# A nanobody against an Oleiphilus transcriptional regulator

The target is a transcriptional regulator, or possibly one domain of it, from an unclassified Oleiphilus.

Target sequence: MSIEIPVYMMRRPETCRTLGKGRTAFYNDISKGLMTPGVAITSRTVAWPSDEVFAVMKARIAGKSEAELKELVQNLLERRELGEA

Starting nanobody: QVQLQESGGGLVQPGGSLTLSCAASGYTSSIKATGWFRQAPGKENEGVAAIEIRSGSTTYADSVKGRFTISRDNAKDTVYLRMNSLKPEDTAIYYCASSLYDSYHEFAYAYWGQGTQVTVSS

Structure prediction before any mutation:
């Protein structure tokens, strides 16, 4: 029997902890295309789909290059626009 | 995927003017907001100005209100930052960024340019 965790919206503190990043490093990753941007929850708050956070974490654990991480992030953003996320 | 390219940076004297351009290419129909950010040496990024594409609503940092104007040429997918009355404290690398959301939150910006240097000194 396997248990699958549903996708949930992860706020910045949990996202940073999951990725092992401080706030500034996390911001820099987003600006460099190494992480997806937050989804706007309100005009002043953001959150990240948990499956995206784990996908990036897994790619880093696997030793993916910056180019591969950017490609992953681009694919994740395309999924958001198509409503598949 | 959206690519952004800044241009128009340079060296200018205090009180001078520059206009920065941000040309967007790729899947630009997905962009909901475009903004300018800047990073001075030894400082964190700060938002300068933003424009929401659908509404045309603009937002400015207090330090640049009345001196800077953000505008957009929808036909060319280009956003401009007209900077007047420049001061030495405006010296920074200026980045344009675009968001898939109608948001002014810095973490909602997905696509970033490479930056263009603006230097204000006598």
């Amino acid at each position: 029997m396997s248990i699958e965790i549903p996708v949930y919206m992860m706020r910045r503190p949990e996202t940073c902890r999951t990725l092992g990043k401080g706030r500034t490093a996390f911001y820099n990753d987003i600006s460099k295309g190494l992480m997806t941007p937050g989804v706007a929850i309100t005009s002043r708050t953001v959150a990240w789909p948990s499956d995206e956070v784990f996908a990036v974490m897994k790619a880093r654990i696997a030793g993916k290059s910056e180019a591969e991480l950017k490609e992953l992030v681009q694919n994740l953003l395309e999924r958001r626009e198509l409503g598949e996320a | 995927q959206v690519q952004l390219q800044e241009s128009g940076g340079g060296l200018v004297q205090p009180g001078g003017s520059l206009t920065l351009s941000c040309a967007a290419s790729g899947y630009t129909s997905s962009i909901k907001a475009t903004g300018w950010f800047r990073q001075a040496p030894g400082k964190e990024n700060e938002g300068v100005a933003a424009i929401e594409i659908r509404s045309g609503s603009t937002t400015y940092a207090d330090s640049v209100k009345g001196r800077f104007t953000i505008s957009r040429d929808n036909a060319k997918d280009t956003v401009y930052l007209r900077m007047n009355s420049l001061k030495p404290e405006d010296t920074a690398i200026y980045y344009c960024a675009s968001s898939l959301y109608d948001s002014y939150h810095e973490f909602a910006y997905a696509y970033w340019g490479q930056g263009t240097q603006v230097t204000v000194s006598s």

The site spans a helical face bearing target Arg23, Phe26, Tyr27 and Ile30, strands and loops from Pro37 to Trp48, and a stretch from Gln74 to Leu82. Both chains are numbered sequentially, without an antibody scheme. All structures and outcomes here are computed, and none is measured. Each mutant is made from the baseline, the best design so far.

## CDR3 along the target's strands and loops

The first mutant combines Y101F and Y109T. Binder Tyr101 rests on target Val39 and Ala40 and hydrogen-bonds to Arg80, while Tyr109 grazes target Ile30 and Pro37. Relative to the baseline, the pair makes the predicted interaction much weaker. No reliable pose emerges. Losing the hydroxyl that reaches Arg80 may matter, but either mutation could be responsible.

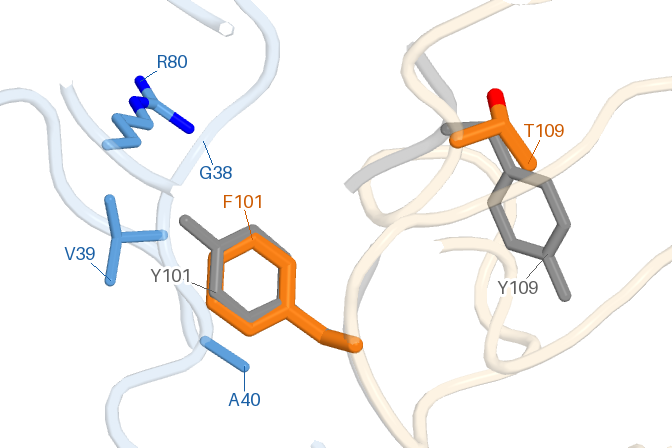
Y101F and Y109T on the earlier pose near target Val39, Ala40 and Arg80, with old side chains gray, new ones orange and target residues blue. The close-ups each come from a single predicted structure, whose polar contacts are dashed; a bond that most other predictions lack is treated as absent in the text.

Y104E and Y111Q replace tyrosines that lie against target Ser43 and brush Leu77, respectively. Owing to these mutations, the modelled complex weakens greatly. Its arrangement is uncertain, and the effects of the two polar replacements cannot be separated.

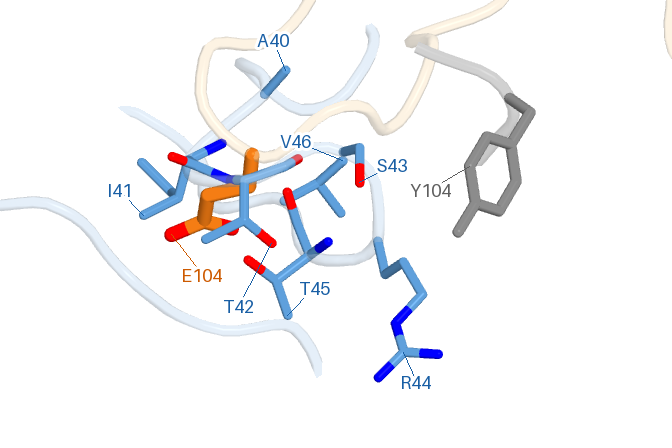
Y104E overlaid on the earlier pose, beside target Ala40 through Val46.

Y27S and S103Y are evaluated together. The binder's Tyr27, in CDR1, skims target Glu81, and its Ser103 hydrogen-bonds to the target's Ser43 backbone. This binder is predicted to bind more weakly than the baseline. It has no dependable pose, perhaps because tyrosine crowds the loop that serine reaches.

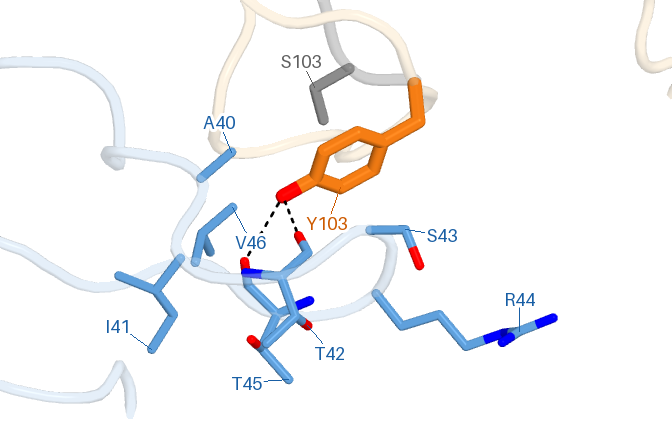
S103Y beside target Ala40 through Val46.

Y104F removes the hydroxyl from the ring lying against target Ser43. Relative to the baseline, it makes the predicted interaction stronger and is carried forward. Phe104 holds no consistent target contact, so the contacts do not explain the gain.

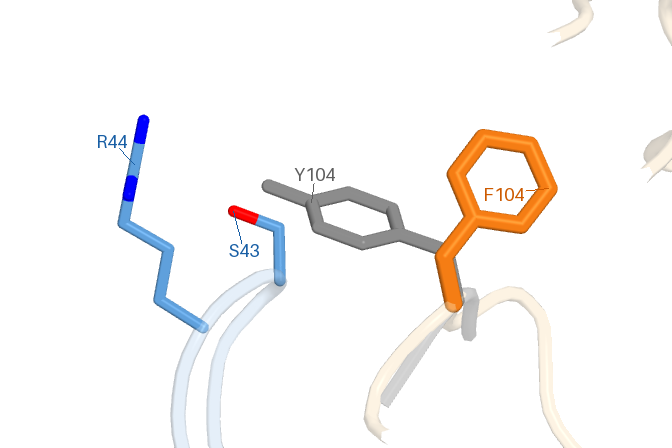
Y104F near target Ser43 and Arg44.

## The helical face and neighboring loops

E106I replaces a glutamate that forms a salt bridge with target Arg23 and leans on target Tyr27. With this mutation, the modelled complex holds about as before, and the baseline stays. Ile106 keeps the tyrosine contact, while binder Glu44 trades its hydrogen bond to target Thr24 for a bridge to Arg23, which may compensate.

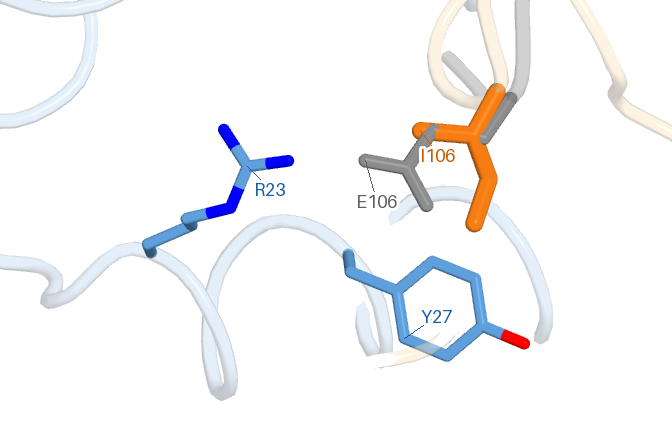
E106I with target Arg23 and Tyr27.

S103Y is evaluated alone, replacing a serine that now only brushes target Ala40, Thr42 and Ser43. This binder is expected to bind far more weakly than the baseline. It cannot be placed reliably, again suggesting too little room for a ring.

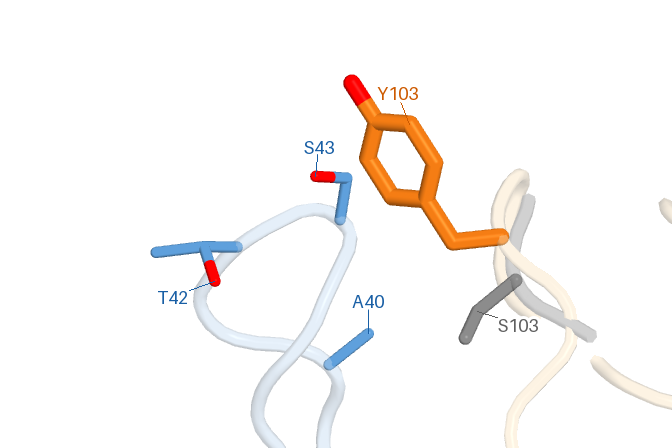
S103Y near target Ala40, Thr42 and Ser43.

F107D changes a ring nestled among target Arg12, Arg23, Phe26, Tyr27, Ile30 and Trp48. Phe107 also shares a backbone hydrogen bond with target Gly38. Relative to the baseline, the mutation makes the computed interaction much weaker, with no credible pose. Despite the nearby arginines, aspartate probably fills this largely hydrophobic pocket poorly and is costly to strip of water.

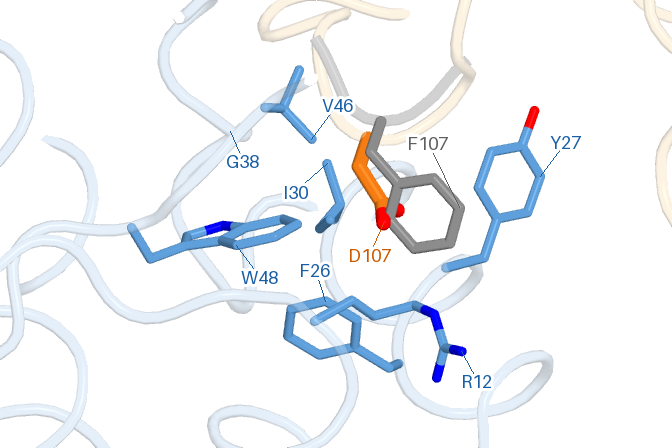
F107D on the earlier pose, among target Arg12, Phe26, Tyr27, Ile30 and Trp48.

A108N enlarges an alanine in light contact with target Pro37, Gly38 and Val46. Owing to this mutation, the predicted complex weakens sharply. No clear pose remains, possibly because the space fits a methyl group but not a larger, polar amide.

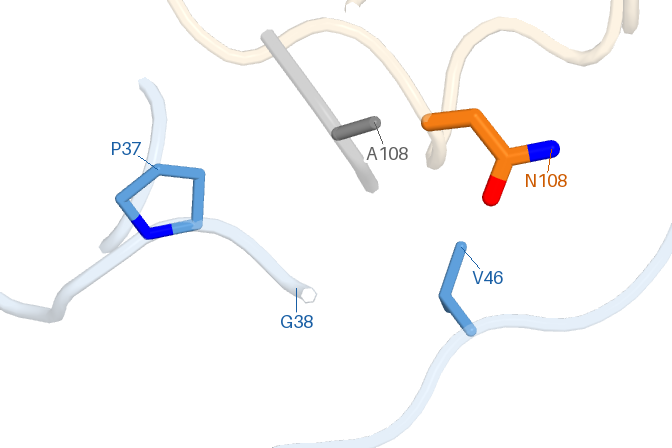
A108N beside target Pro37, Gly38 and Val46.

F107K and Y109I are evaluated next, altering the pocket phenylalanine and the tyrosine that grazes target Ile30 and Pro37. This binder is predicted to bind far more weakly than the baseline. Its placement is unresolved. Burying lysine near target arginines is a plausible cost, though Y109I may contribute.

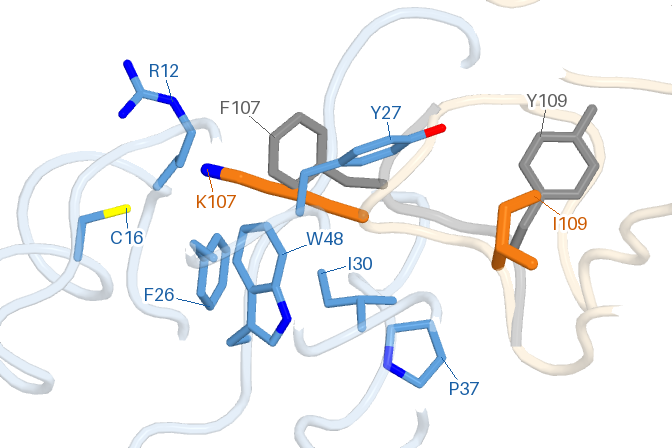
F107K and Y109I on the earlier pose, near target Arg12, Ile30, Pro37 and Trp48.

Another mutant pairs F107D in the pocket with A110G, which removes a methyl resting on target Pro37. Relative to the baseline, they make the modelled interaction much weaker, leaving no trustworthy pose. F107D does this alone, so the glycine's effect is unknown.

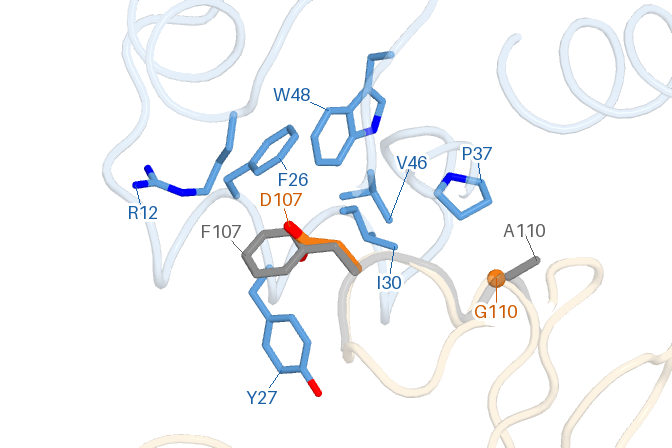
F107D and A110G on the earlier pose, near target Phe26, Ile30, Pro37 and Trp48.

## The flanks of the interface

Y27H and Y109V replace binder tyrosines with only glancing contacts, the first to target Glu81 and the second to Ile30 and Pro37. Owing to the pair, the computed complex weakens greatly and lacks a settled pose. Such faint contacts do not explain this, though either ring might support the binder's own loops.

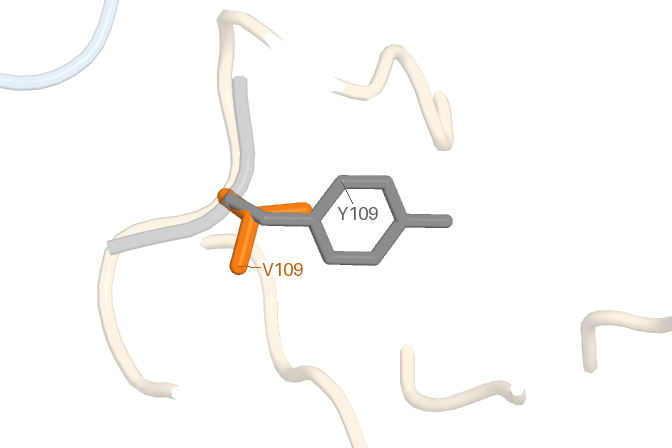
Y109V, with no target residue close enough to draw.

H105Q is evaluated with Y109K. Binder His105 sits against target Thr45 and Val46, while Tyr109 skims target Ile30 and Pro37. This binder is expected to bind far more weakly than the baseline, and its pose is uncertain. Every mutant lacking Tyr109 fares badly, which suggests a structural role, although none isolates it.

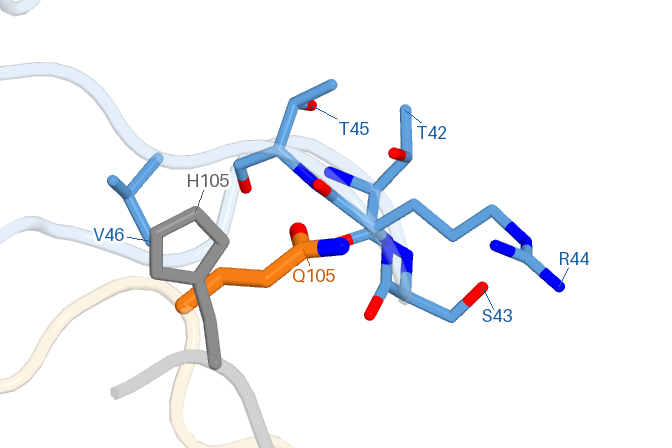
H105Q on the earlier pose, beside target Thr42 through Val46.

## The pocket and the target's C-terminal stretch

F107Y adds a hydroxyl to the ring enclosed by target Phe26, Ile30, Trp48 and their neighbors. Relative to the baseline, it makes the predicted interaction weaker. Tyr107 keeps the backbone bond to target Gly38 and reaches Val46, but loses Arg23 and Phe26. Binder Glu106 also loses its salt bridge, so the hydroxyl may shift the local fit.

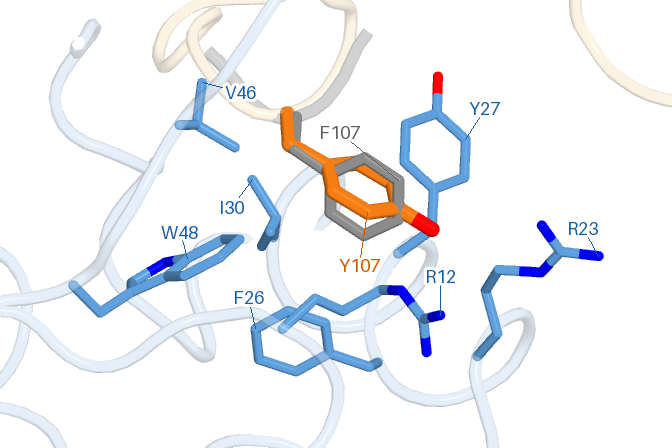
F107Y among target Arg23, Phe26, Val46 and Trp48.

L100Y joins the pocket mutation F107Y, replacing a leucine that scarcely reaches target Glu81. With both, the modelled complex is about as stable as the baseline, and neither is kept. Tyr100 lies against target Leu77 and Leu82, and Tyr107 retains target Phe26. Comparison with F107Y alone suggests that L100Y offsets its cost, probably through the added packing.

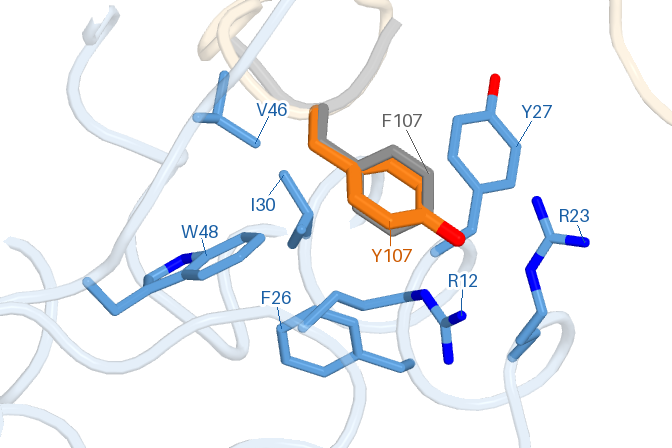
F107Y in the double mutant, among target Arg12, Phe26, Val46 and Trp48.

A108F and Y111F are evaluated together. Binder Ala108 lightly touches target Pro37, Gly38 and Val46, and Tyr111 brushes target Leu77 and Glu81. This binder is predicted to bind far more weakly than the baseline. No reliable pose forms, consistent with crowding at position 108, though Y111F is not tested separately.

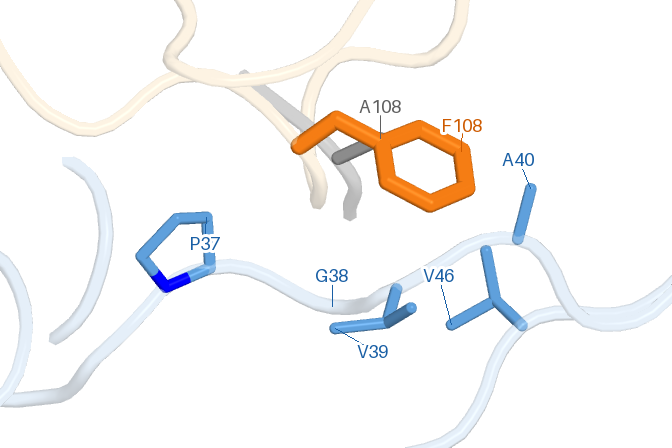
A108F beside target Pro37 through Ala40 and Val46.

L100F and S103A alter residues with marginal contacts, Leu100 to target Glu81 and Ser103 to target Ala40, Thr42 and Ser43. Relative to the baseline, they make the computed interaction stronger, and both are kept. Phe100 settles on target Leu77, while Ala103 remains in light contact. Binder Ser30 gains a hydrogen bond to target Glu81, binder Glu44 a salt bridge to target Arg23, and Phe104 a backbone bond to target Ser43, although a few other contacts lapse. The aromatic packing echoes L100Y, but alanine may also help.

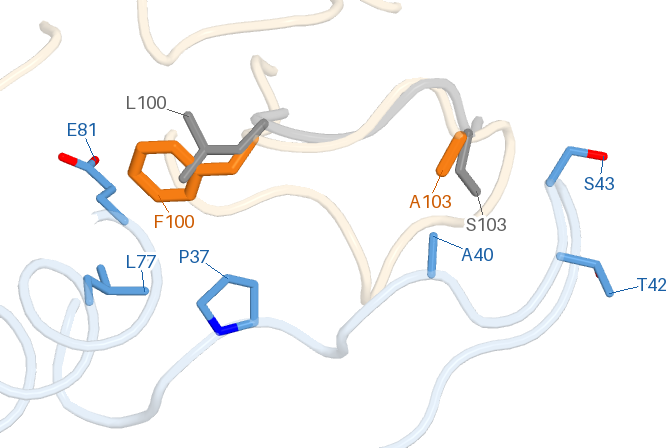
L100F and S103A near target Ala40, Ser43, Leu77 and Glu81.

## CDR1 and the middle of CDR3

S30N and D102N replace a serine hydrogen-bonded to target Glu81 and an aspartate grazing target Ser43. With these mutations, the predicted complex holds much as before, and the baseline is unchanged. Both asparagines reproduce the old contacts, which likely explains the tie.

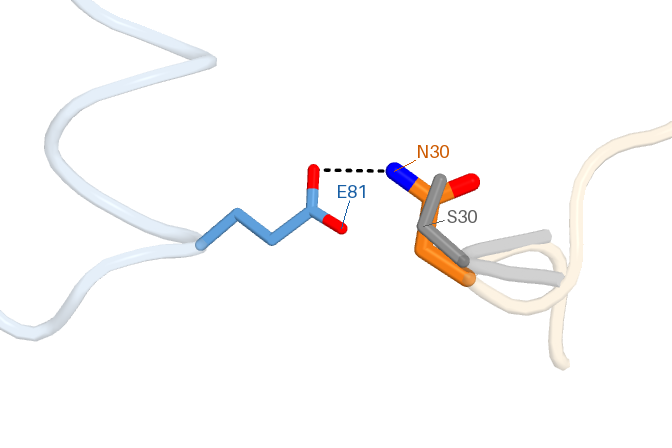
S30N beside target Glu81.

F107Q and A108V are evaluated as a pair, changing the pocket ring and the alanine next to target Pro37, Gly38 and Val46. This binder is expected to bind far more weakly than the baseline. Its pose is undefined, and lost aromatic packing, added bulk at position 108, or both could be the cause.

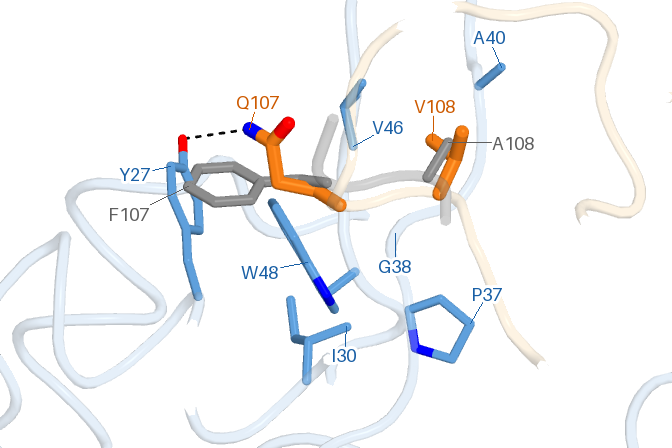
F107Q and A108V near target Tyr27, Ile30, Pro37, Val46 and Trp48.

S30Y and H105N replace the serine bonded to target Glu81 and a histidine now resting on target Arg44 and Val46. Relative to the baseline, they make the predicted interaction stronger, and both are kept. Tyr30 has no persistent target contact, whereas Asn105 preserves the packing and adds a hydrogen bond to the Arg44 backbone. Binder Phe100 and Tyr101 also reach target Leu82, and Phe107 gains target Phe26. The amide's new bond is a plausible contributor, but the mutations are not separated.

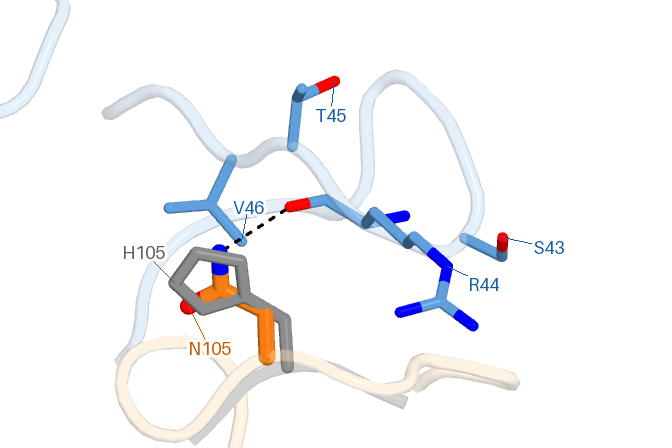
H105N beside target Ser43 through Val46.

## The whole interface

The best design carries S30Y, L100F, S103A, Y104F and H105N. It has a confidently modelled interface and is predicted to bind far better than the starting nanobody.

Final sequence: QVQLQESGGGLVQPGGSLTLSCAASGYTSYIKATGWFRQAPGKENEGVAAIEIRSGSTTYADSVKGRFTISRDNAKDTVYLRMNSLKPEDTAIYYCASSFYDAFNEFAYAYWGQGTQVTVSS

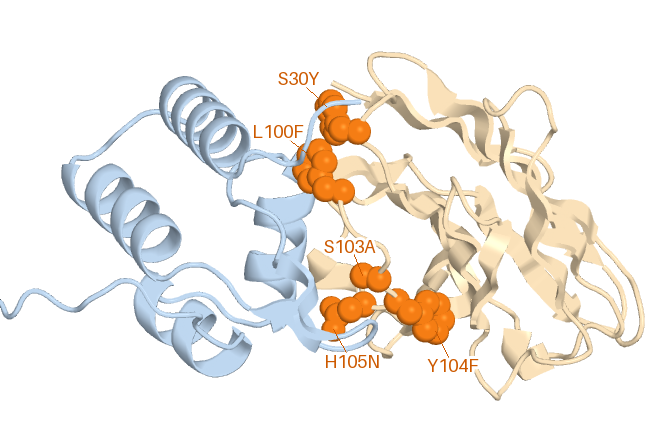
The final complex, with the target pale blue, the binder pale orange and side chains that differ from the start as orange spheres.

The predictions favor an interface carried by CDR3, with phenylalanine at binder position 107 in the pocket lined by target Phe26, Tyr27, Ile30 and Trp48. An aromatic at binder position 100 covers target Leu77 and Leu82, while Tyr101 spans target Val39, Ala40 and Arg80. Along the target's strands and loops, the favored binder has small residues at 103, 108 and 110, phenylalanine at 104, and an asparagine at 105 that bonds to the target backbone. Framework Asn45 and Trp112 meet target Tyr27. Binder Glu44 and Glu106 pair with target Arg23, though the Glu106 bridge appears replaceable.

The predictions disfavor charged or polar side chains at binder position 107, where even tyrosine carries a cost, and added bulk at 103 or 108. They also lean toward keeping binder Tyr101, Tyr109 and Tyr111, although that evidence comes only from paired mutations.